Redesigning a minibinder against DinB

The target is the damage-inducible protein DinB from Alphaproteobacteria.

Target sequence: MISPDHIRLMAVYNRWQNDSLYGAADSLSDEARRLDRGAFFRSIHETLNHILWADQIWMSRLAGTDAPKVPTIPASASQIDAWEALKAARLDFDQQMIDWSLSVTDADIEGDLSWYSGAAKREVSKPRWVLITHMFNHGTHHRGQVHGMLTAAGAKPDDTDIPFMPQAYSDLL

Starting minibinder: QEPEFDLSMLTKRQQRLLLYAWVEGVDAFEVFKEYTGADKETAEIWYEQLIEYFEREYGGYIFPLN

Predicted starting complex, target first:
Amino acid sequence: MISPDHIRLMAVYNRWQNDSLYGAADSLSDEARRLDRGAFFRSIHETLNHILWADQIWMSRLAGTDAPKVPTIPASASQIDAWEALKAARLDFDQQMIDWSLSVTDADIEGDLSWYSGAAKREVSKPRWVLITHMFNHGTHHRGQVHGMLTAAGAKPDDTDIPFMPQAYSDLL
Amino acid sequence: QEPEFDLSMLTKRQQRLLLYAWVEGVDAFEVFKEYTGADKETAEIWYEQLIEYFEREYGGYIFPLN
Repeated sequence: MISPDHIRLMAVYNRWQNDSLYGAADSLSDEARRLDRGAFFRSIHETLNHILWADQIWMSRLAGTDAPKVPTIPASASQIDAWEALKAARLDFDQQMIDWSLSVTDADIEGDLSWYSGAAKREVSKPRWVLITHMFNHGTHHRGQVHGMLTAAGAKPDDTDIPFMPQAYSDLL
Repeated sequence: QEPEFDLSMLTKRQQRLLLYAWVEGVDAFEVFKEYTGADKETAEIWYEQLIEYFEREYGGYIFPLN
């Protein structure tokens, strides 16, 4: 079981790491961001797109935020083509996730989340705390792929360890 | 006898993309139909078999309700 404090920490960490990776990616040309580097979603641009898409899917179920407009995993990697639009969408969505995290109570974490699974074509139900953990873990996993691509490209993202989170971010807890 | 779906008809990448769709709970039927090249009726039969396979192999509930 997780706590509201844990969710707040992860939402703020998520914001810090996204600011770090998008800032580092912003230092690259658009061609360099789109270059296929062998990652599962190929490039920095595509992987960042997929992370946002997955956050949007899970947040729509957990908090009632707007779902992404593209419906499939392959399409997720190209949902937002323009770099400036992708940056703006990520920034806006990070604020939505933080706002949600500040309002979460124990009651919001307890029990199961039920939703319609498009893949299974039926209602499915799983423990809320597991799905919240999945959303943040999924983001961290793919950010690790982006971080590796960025450093290989000569960009310089921030440190990643939670204890090194800058004061400006930790003040949001 | 119903035609049986064989996972080897998909590349490993295609299998993983379909598995991720099942994990994330998003529709993958049209993607699956495209990957297999099957007509709609055959794809419907095979897709049901694919979902049953995913549920059997990965459907364990980490924290079941009952």

Every structure and binding verdict here comes from a prediction of the interface, not from a measurement.

What does p.Glu24Phe/p.Tyr61Phe do to the binder? Glu24, in its first helix, hydrogen-bonds to target Trp58 and His134, while loop residue Tyr61 touches target Pro127.

Result: Computed binding goes up, and this mutant becomes the parent sequence for further changes. Phe24 gives up those hydrogen bonds but nestles among target Trp53, Ala54, Ile57, Trp58, Ile73 and His138, keeping a backbone hydrogen bond to Arg61. Phe61 meets target Lys126 and Val130. The largely hydrophobic pocket probably suits a ring better than a carboxylate, though either substitution could contribute.

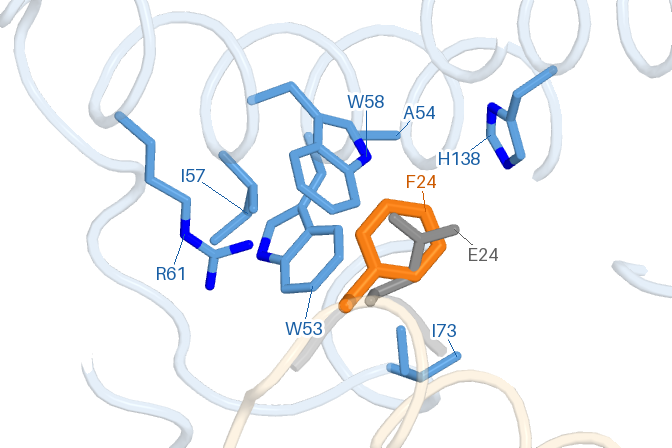
The p.Glu24Phe site with target Trp53, Trp58 and Ile73, showing the old side chain in gray, the new in orange and target residues in blue. In every panel, a dashed line is a polar contact in that particular model; the text counts only contacts that most of the models share.

How does p.Tyr20Glu fare, one helical turn away? The binder's tyrosine lies against target Phe40, Phe41 and Ile73.

Result: The calculation favors it, and it is carried forward. Glu20 leaves the phenylalanines, stays against Ile73 and hydrogen-bonds to target His50 and His138. Histidines can donate hydrogen bonds to a carboxylate, which likely repays the lost aromatic contact.

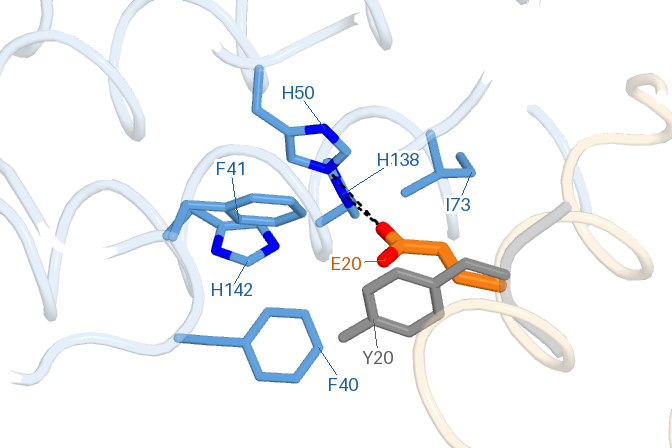
The p.Tyr20Glu site with target Phe40, His50, Ile73 and His138.

What about p.Ala21Gly/p.Phe24Trp? Ala21 only grazes target Ile73 and Ala119, while Phe24 occupies the hydrophobic pocket.

Result: The mutant is inferior by the score. Trp24 keeps most pocket contacts but misses target Ile57, and the binder's Glu20 loses its hold on the histidines and Ile73. The larger ring may shift the helix, or glycine may loosen it.

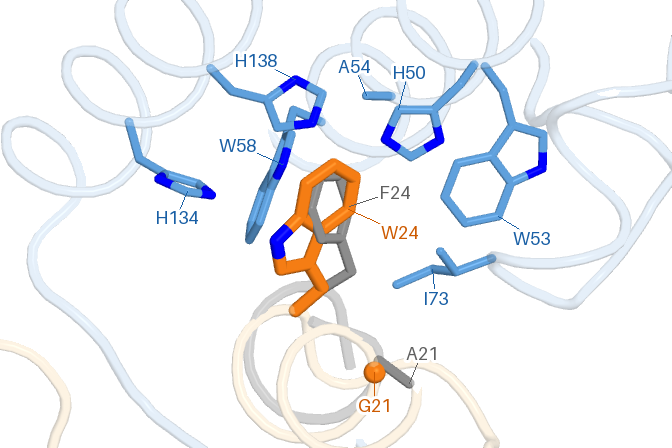
The p.Ala21Gly/p.Phe24Trp sites with target His50, Trp53, Trp58 and His138.

How does p.Phe24Leu/p.Ile62Pro compare with the parent sequence? It changes the same pocket residue and a loop isoleucine that touches target Lys126.

Result: Computed binding drops sharply. Leu24 no longer reaches target Ala54, Ile57 or His138, and Pro62 contacts Pro127 instead of Lys126. The binder's Tyr47 also loses its hydrogen bond to target Ala119. Leucine probably underfills the pocket, although proline's constraint on the loop may share the blame.

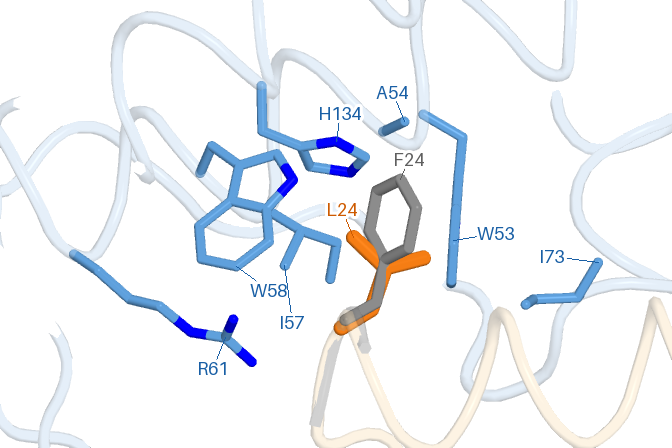
The p.Phe24Leu site with target Trp53, Ala54, Ile57 and Trp58.

What happens with p.Arg13Trp? This first-helix arginine rests on target Phe40 and hydrogen-bonds to its backbone.

Result: Computed binding is essentially unchanged, and the parent sequence stays. Trp13 makes both kinds of contact, so the two long side chains seem interchangeable here. Nearby, the binder's Leu17 trades target Phe40 and Phe41 for Pro74.

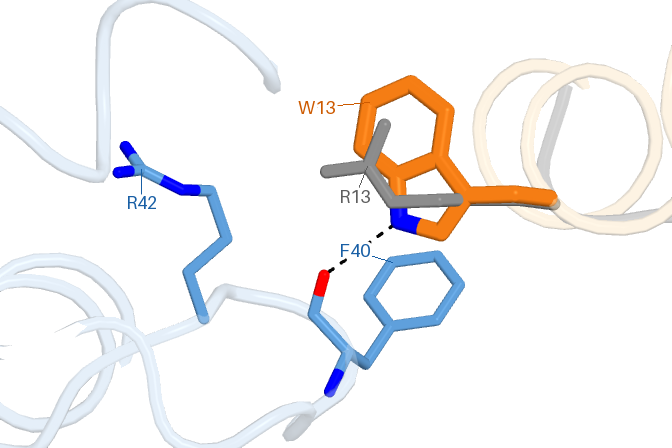
The p.Arg13Trp site with target Phe40 and Arg42.

What is the effect of p.Val23Asn/p.Gly25Thr, on either side of Phe24? Val23 brushes target Trp58, Trp115 and His134. Gly25, in the loop after the helix, makes backbone hydrogen bonds to target Arg61 and Gly118.

Result: By the model, this mutant is far less likely to bind, and no reliable placement emerges. Threonine may not fit a turn that glycine takes easily, and asparagine lacks valine's hydrophobic surface. Either could be responsible.

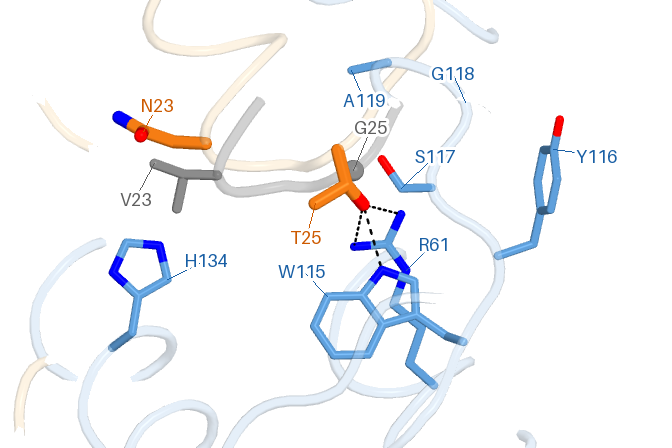
The p.Val23Asn/p.Gly25Thr sites with target Arg61, Trp115, Gly118 and His134.

Where does p.Arg13Ile/p.Val31Asn leave the design? Arg13 holds target Phe40, and Val31, in the second helix, leans on target Thr72 and Pro74.

Result: The calculation rates it about even with the parent sequence, which is retained. Both new side chains make only glancing contact, and the binder's Glu20 loses its histidine hydrogen bonds. The contacts do not explain why this costs so little.

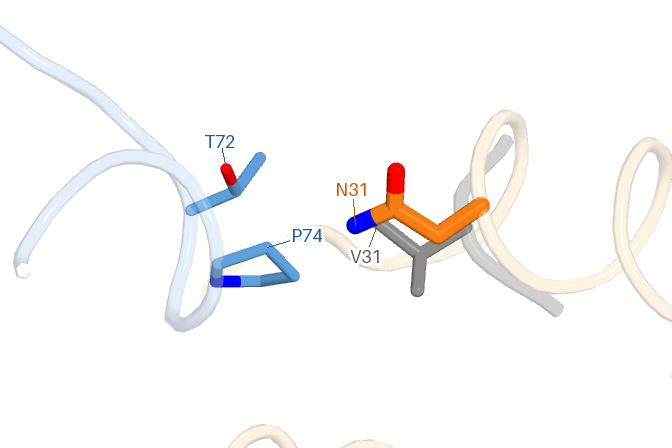
The p.Val31Asn site with target Thr72 and Pro74.

How does the model treat p.Arg16Leu/p.Glu55Lys? Arg16 touches target Phe40, while Glu55, in the third helix, forms a salt bridge with target Arg122.

Result: It is disfavored by the calculation. Leu16 still touches Phe40, but Lys55 puts a positive charge beside Arg122. The binder's Phe24 and Tyr47 also lose contact with target Ile57 and the Ala119 backbone, respectively. Turning attraction into repulsion is the likelier cause, though it is not tested alone.

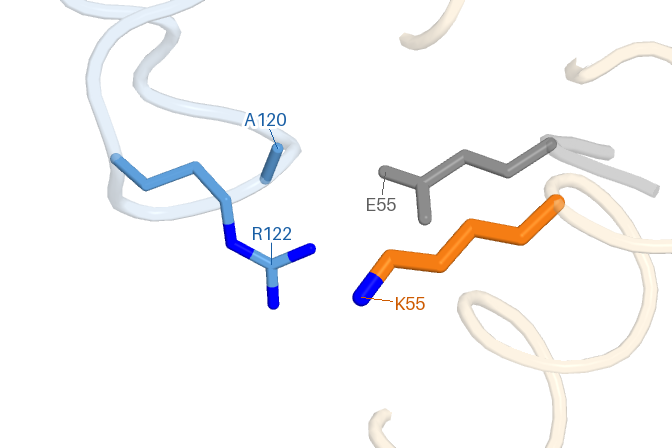
The p.Glu55Lys site with target Ala120 and Arg122.

What comes of p.Leu17Ile/p.Trp46Tyr? Leu17 sits against target Phe40 and Phe41, whereas Trp46, in the third helix, has no consistent target partner.

Result: This mutant is superior by the score and becomes the parent sequence. Ile17 keeps Phe40 and exchanges Phe41 for target Ile73 and Pro74, although the binder's Asp27 loses its salt bridge to target Lys121. Isoleucine's branching may help it span the two hydrophobic patches. Tyr46 also stays off the target but could act through the binder's fold.

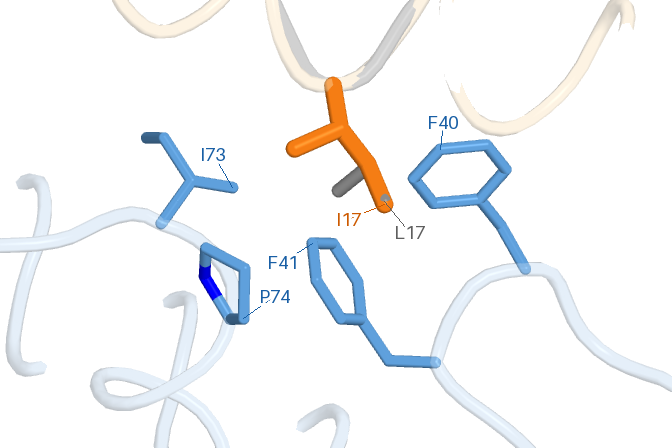
The p.Leu17Ile site with target Phe40, Phe41, Ile73 and Pro74.

What does p.Arg16Ser/p.Ala21Val change? Within the first helix, Arg16 contacts target Phe40, and Ala21 skims target Ile73 and Ala119.

Result: The calculation strongly disfavors it. Ser16 keeps Phe40, Val21 presses against Ile73 and the binder's Trp22 gains target Ala119 and Ala120, but Gly25 loses its backbone hydrogen bond to target Arg61. Valine may wedge the helix out of position, and both new residues are poorer helix formers. Added contacts need not mean a better fit.

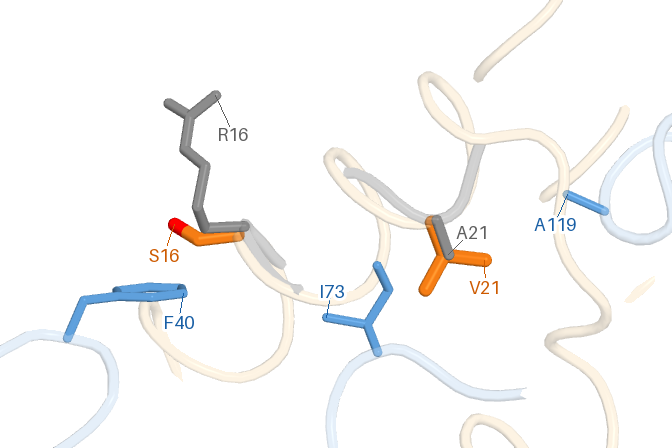
The p.Arg16Ser/p.Ala21Val sites with target Phe40, Ile73 and Ala119.

What about p.Arg13Trp/p.Arg16Glu/p.Asp27Tyr/p.Phe63Tyr? Both arginines touch target Phe40, with Arg13 also near Arg42. Loop residue Asp27 grazes target Pro71, Thr72, Gly118 and Ala119, and Phe63 lies against target Lys126, Pro127, Val130 and Leu131.

Result: By the model, the mutant is more likely to bind, and all four substitutions are carried forward. Trp13 and Glu16 keep Phe40, Tyr27 remains peripheral and Tyr63 has no lasting contact. Elsewhere, the binder's Ile17 gains target Phe41, and Trp22 gains Ala119 and Ala120. Removing positive charge near Arg42 may help, but p.Arg13Trp alone was neutral earlier, and no one substitution can take the credit.

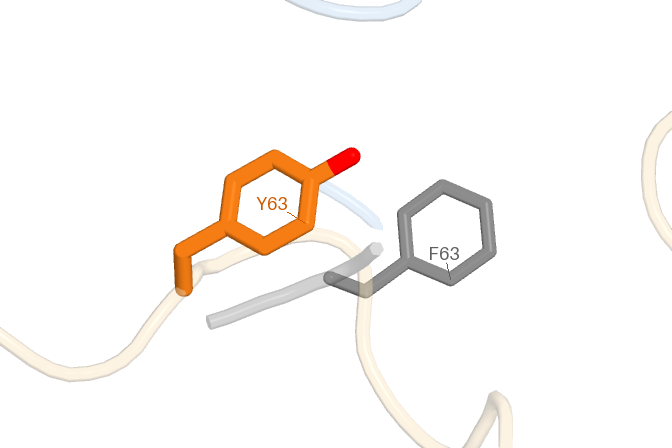
The p.Phe63Tyr site, with the old binder laid onto the new pose and no target residue close enough to draw.

What does p.Val23Ala do by itself? In the present parent sequence, Val23 rests against target His134.

Result: Computed binding falls steeply, and the model cannot settle on a complex. Alanine is good for helices, so the missing hydrophobic bulk beside the pocket is the more plausible problem.

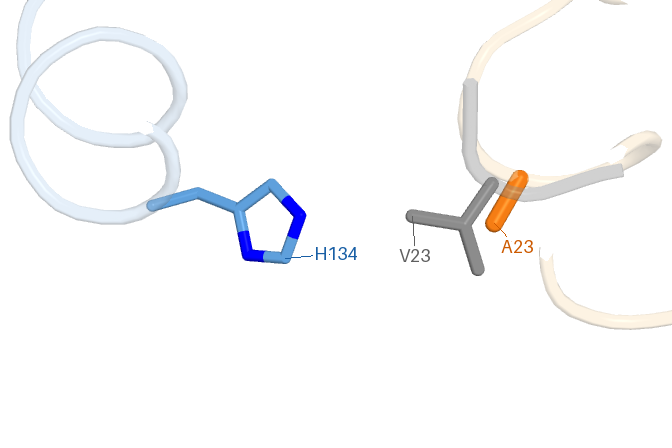
The p.Val23Ala mutant laid onto the parent's pose, with target His134.

And p.Val23Pro? It replaces the same contact with target His134, using a side chain close to valine in size.

Result: This is far inferior by the score, again without a dependable pose. Proline has a different shape and lacks a backbone amide hydrogen, so it may both miss the contact and distort the helix.

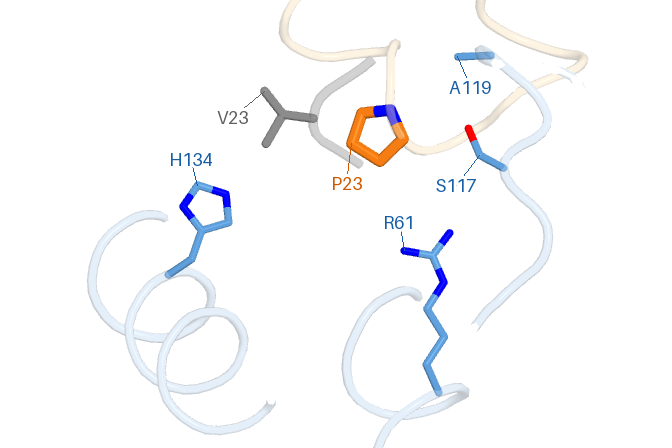
The p.Val23Pro mutant laid onto the parent's pose, with target Arg61, Ser117, Ala119 and His134.

What follows from the charge reversal p.Glu16Lys? The binder's Glu16 lies alongside target Phe40.

Result: The calculation shows no real preference, so Glu16 stays. Lysine keeps the contact, suggesting that the side chain's hydrocarbon stem matters more than its charge. That also argues against crediting Glu16's charge for the earlier gain.

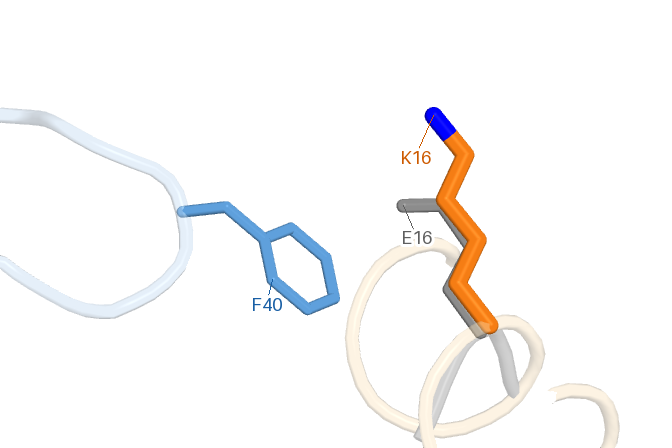
The p.Glu16Lys site with target Phe40.

How does p.Glu16Ile/p.Phe24Lys/p.Tyr27Ser/p.Gly60Ala perform? Glu16 touches target Phe40, Phe24 fills the pocket, Tyr27 skims the target loops around Thr72 and Gly118, and loop residue Gly60 has no regular partner.

Result: The model finds it much less likely to bind and gives no trustworthy pose. Lys24 is the main suspect, since it would bury a positive charge in a hydrophobic pocket near target Arg61. The other substitutions cannot be ruled out.

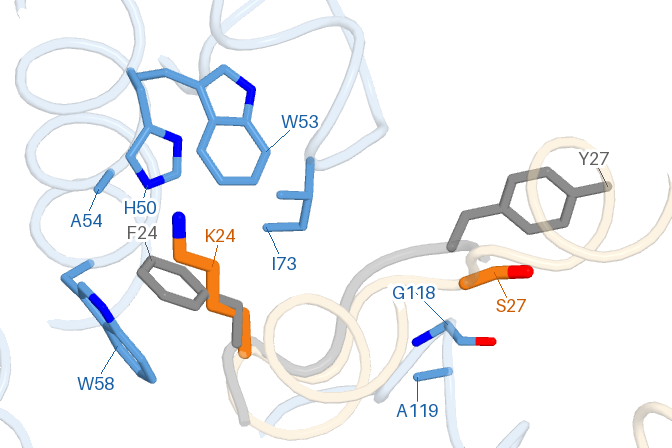
The p.Phe24Lys/p.Tyr27Ser sites laid onto the parent's pose, with target Trp53, Trp58, Ile73 and Gly118.

What happens with p.Trp22Ile/p.Phe61Arg? Trp22 covers target Ala119 and Ala120, and Phe61 leans on target Lys126.

Result: Computed binding goes down. Ile22 only brushes Ala119, Arg61 of the binder finds no stable partner, and its Glu48 loses a salt bridge to target Lys121. Broad rings probably cover these surfaces better, and arginine is a poor electrostatic match for Lys126. The two effects cannot be separated.

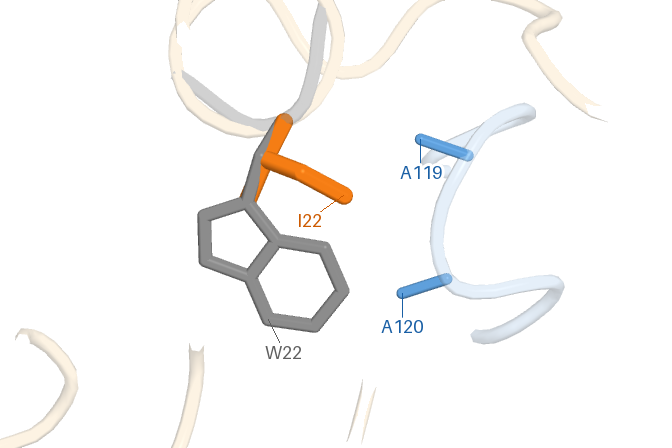
The p.Trp22Ile site with target Ala119 and Ala120.

What does p.Tyr27Phe, which removes a hydroxyl, do? Tyr27 makes light contact with target Pro71, Thr72, Gly118 and Ala119.

Result: The two are about level by the score, and tyrosine is kept. Phe27 grazes the same residues, so the hydroxyl appears to contribute little.

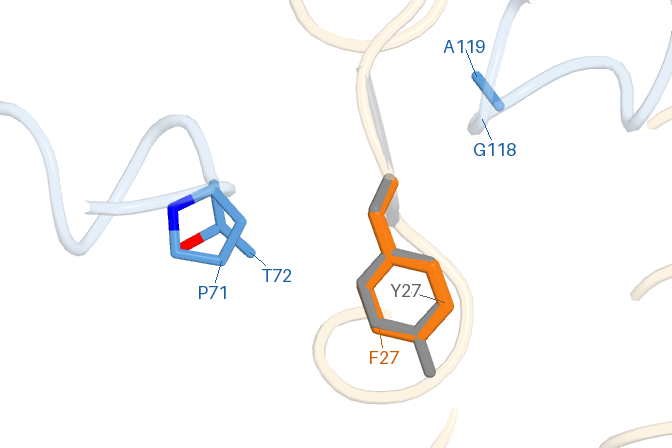
The p.Tyr27Phe site with target Pro71, Thr72, Gly118 and Ala119.

How about p.Val26Asp/p.Glu48Asp? Loop residue Val26 tucks against target Trp53 and Ile73, and its backbone hydrogen-bonds to that of Ala119. Glu48, in the third helix, pairs with target Lys121.

Result: The mutant is heavily disfavored by the calculation, with no well-defined complex. Asp26 would put a charge against hydrophobic side chains, which is probably the larger cost. The shorter Asp48 might also fall short of Lys121.

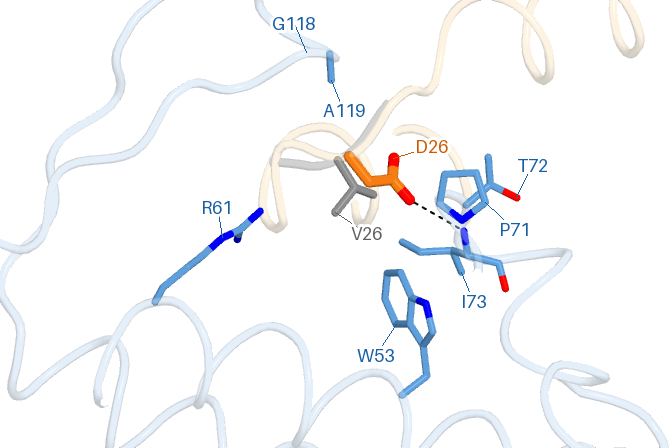
The p.Val26Asp site with target Trp53, Ile73 and Ala119.

What does p.Val23Ala/p.Ala28Leu yield? Val23 contacts target His134, while loop residue Ala28 makes no steady contact with DinB.

Result: Computed binding drops a long way, and the binder's position is uncertain. Since p.Val23Ala does this alone, all we learn about Leu28 is that it offers no rescue.

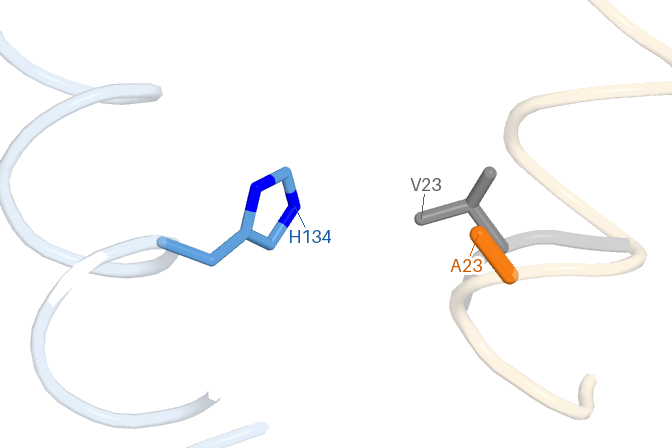
The p.Val23Ala site with target His134.

The best design overall is therefore the parent sequence established by p.Arg13Trp/p.Arg16Glu/p.Asp27Tyr/p.Phe63Tyr, which also carries p.Leu17Ile/p.Tyr20Glu/p.Glu24Phe/p.Trp46Tyr/p.Tyr61Phe. It is far superior to the starting binder by the score, and its interface is predicted with confidence.

Final sequence: QEPEFDLSMLTKWQQEILLEAWVFGVYAFEVFKEYTGADKETAEIYYEQLIEYFEREYGGFIYPLN

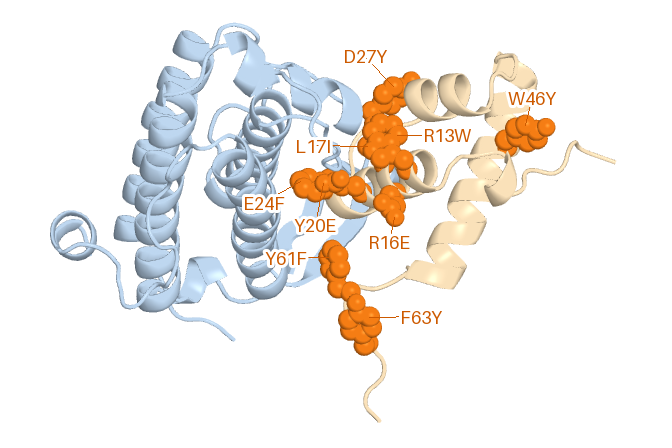
The final complex, with the target in pale blue, the binder in pale orange and side chains that differ from the start as orange spheres.

For DinB, the predictions favor an interface centered on the end of the binder's first helix and the following loop. That means Phe24 in the pocket lined by target Trp53, Ile57, Trp58 and Ile73, Val23 against His134, and Val26 against Trp53 and Ile73. The backbones of Gly25 and Val26 pair with target Gly118 and Ala119, and Glu20 supplies a carboxylate for target His50 and His138. The preferences for Glu20 and Val23 are the clearest, because single substitutions test them.

Around this core, the favored designs have hydrophobic Ile17 between target Phe40 and Ile73, a small Ala21, aromatic Trp22 and Phe61, and acidic Glu48 and Glu55 facing target Lys121 and Arg122. Binder positions 13 and 16 accept quite different side chains, and position 27 takes either tyrosine or phenylalanine.

The predictions argue against alanine or proline at binder position 23. On the weaker evidence of combined substitutions, they also discourage changing the size of Phe24 or Ala21, replacing Gly25, putting charge at positions 24 or 26, and placing positive side chains opposite the target's Arg122 or Lys126.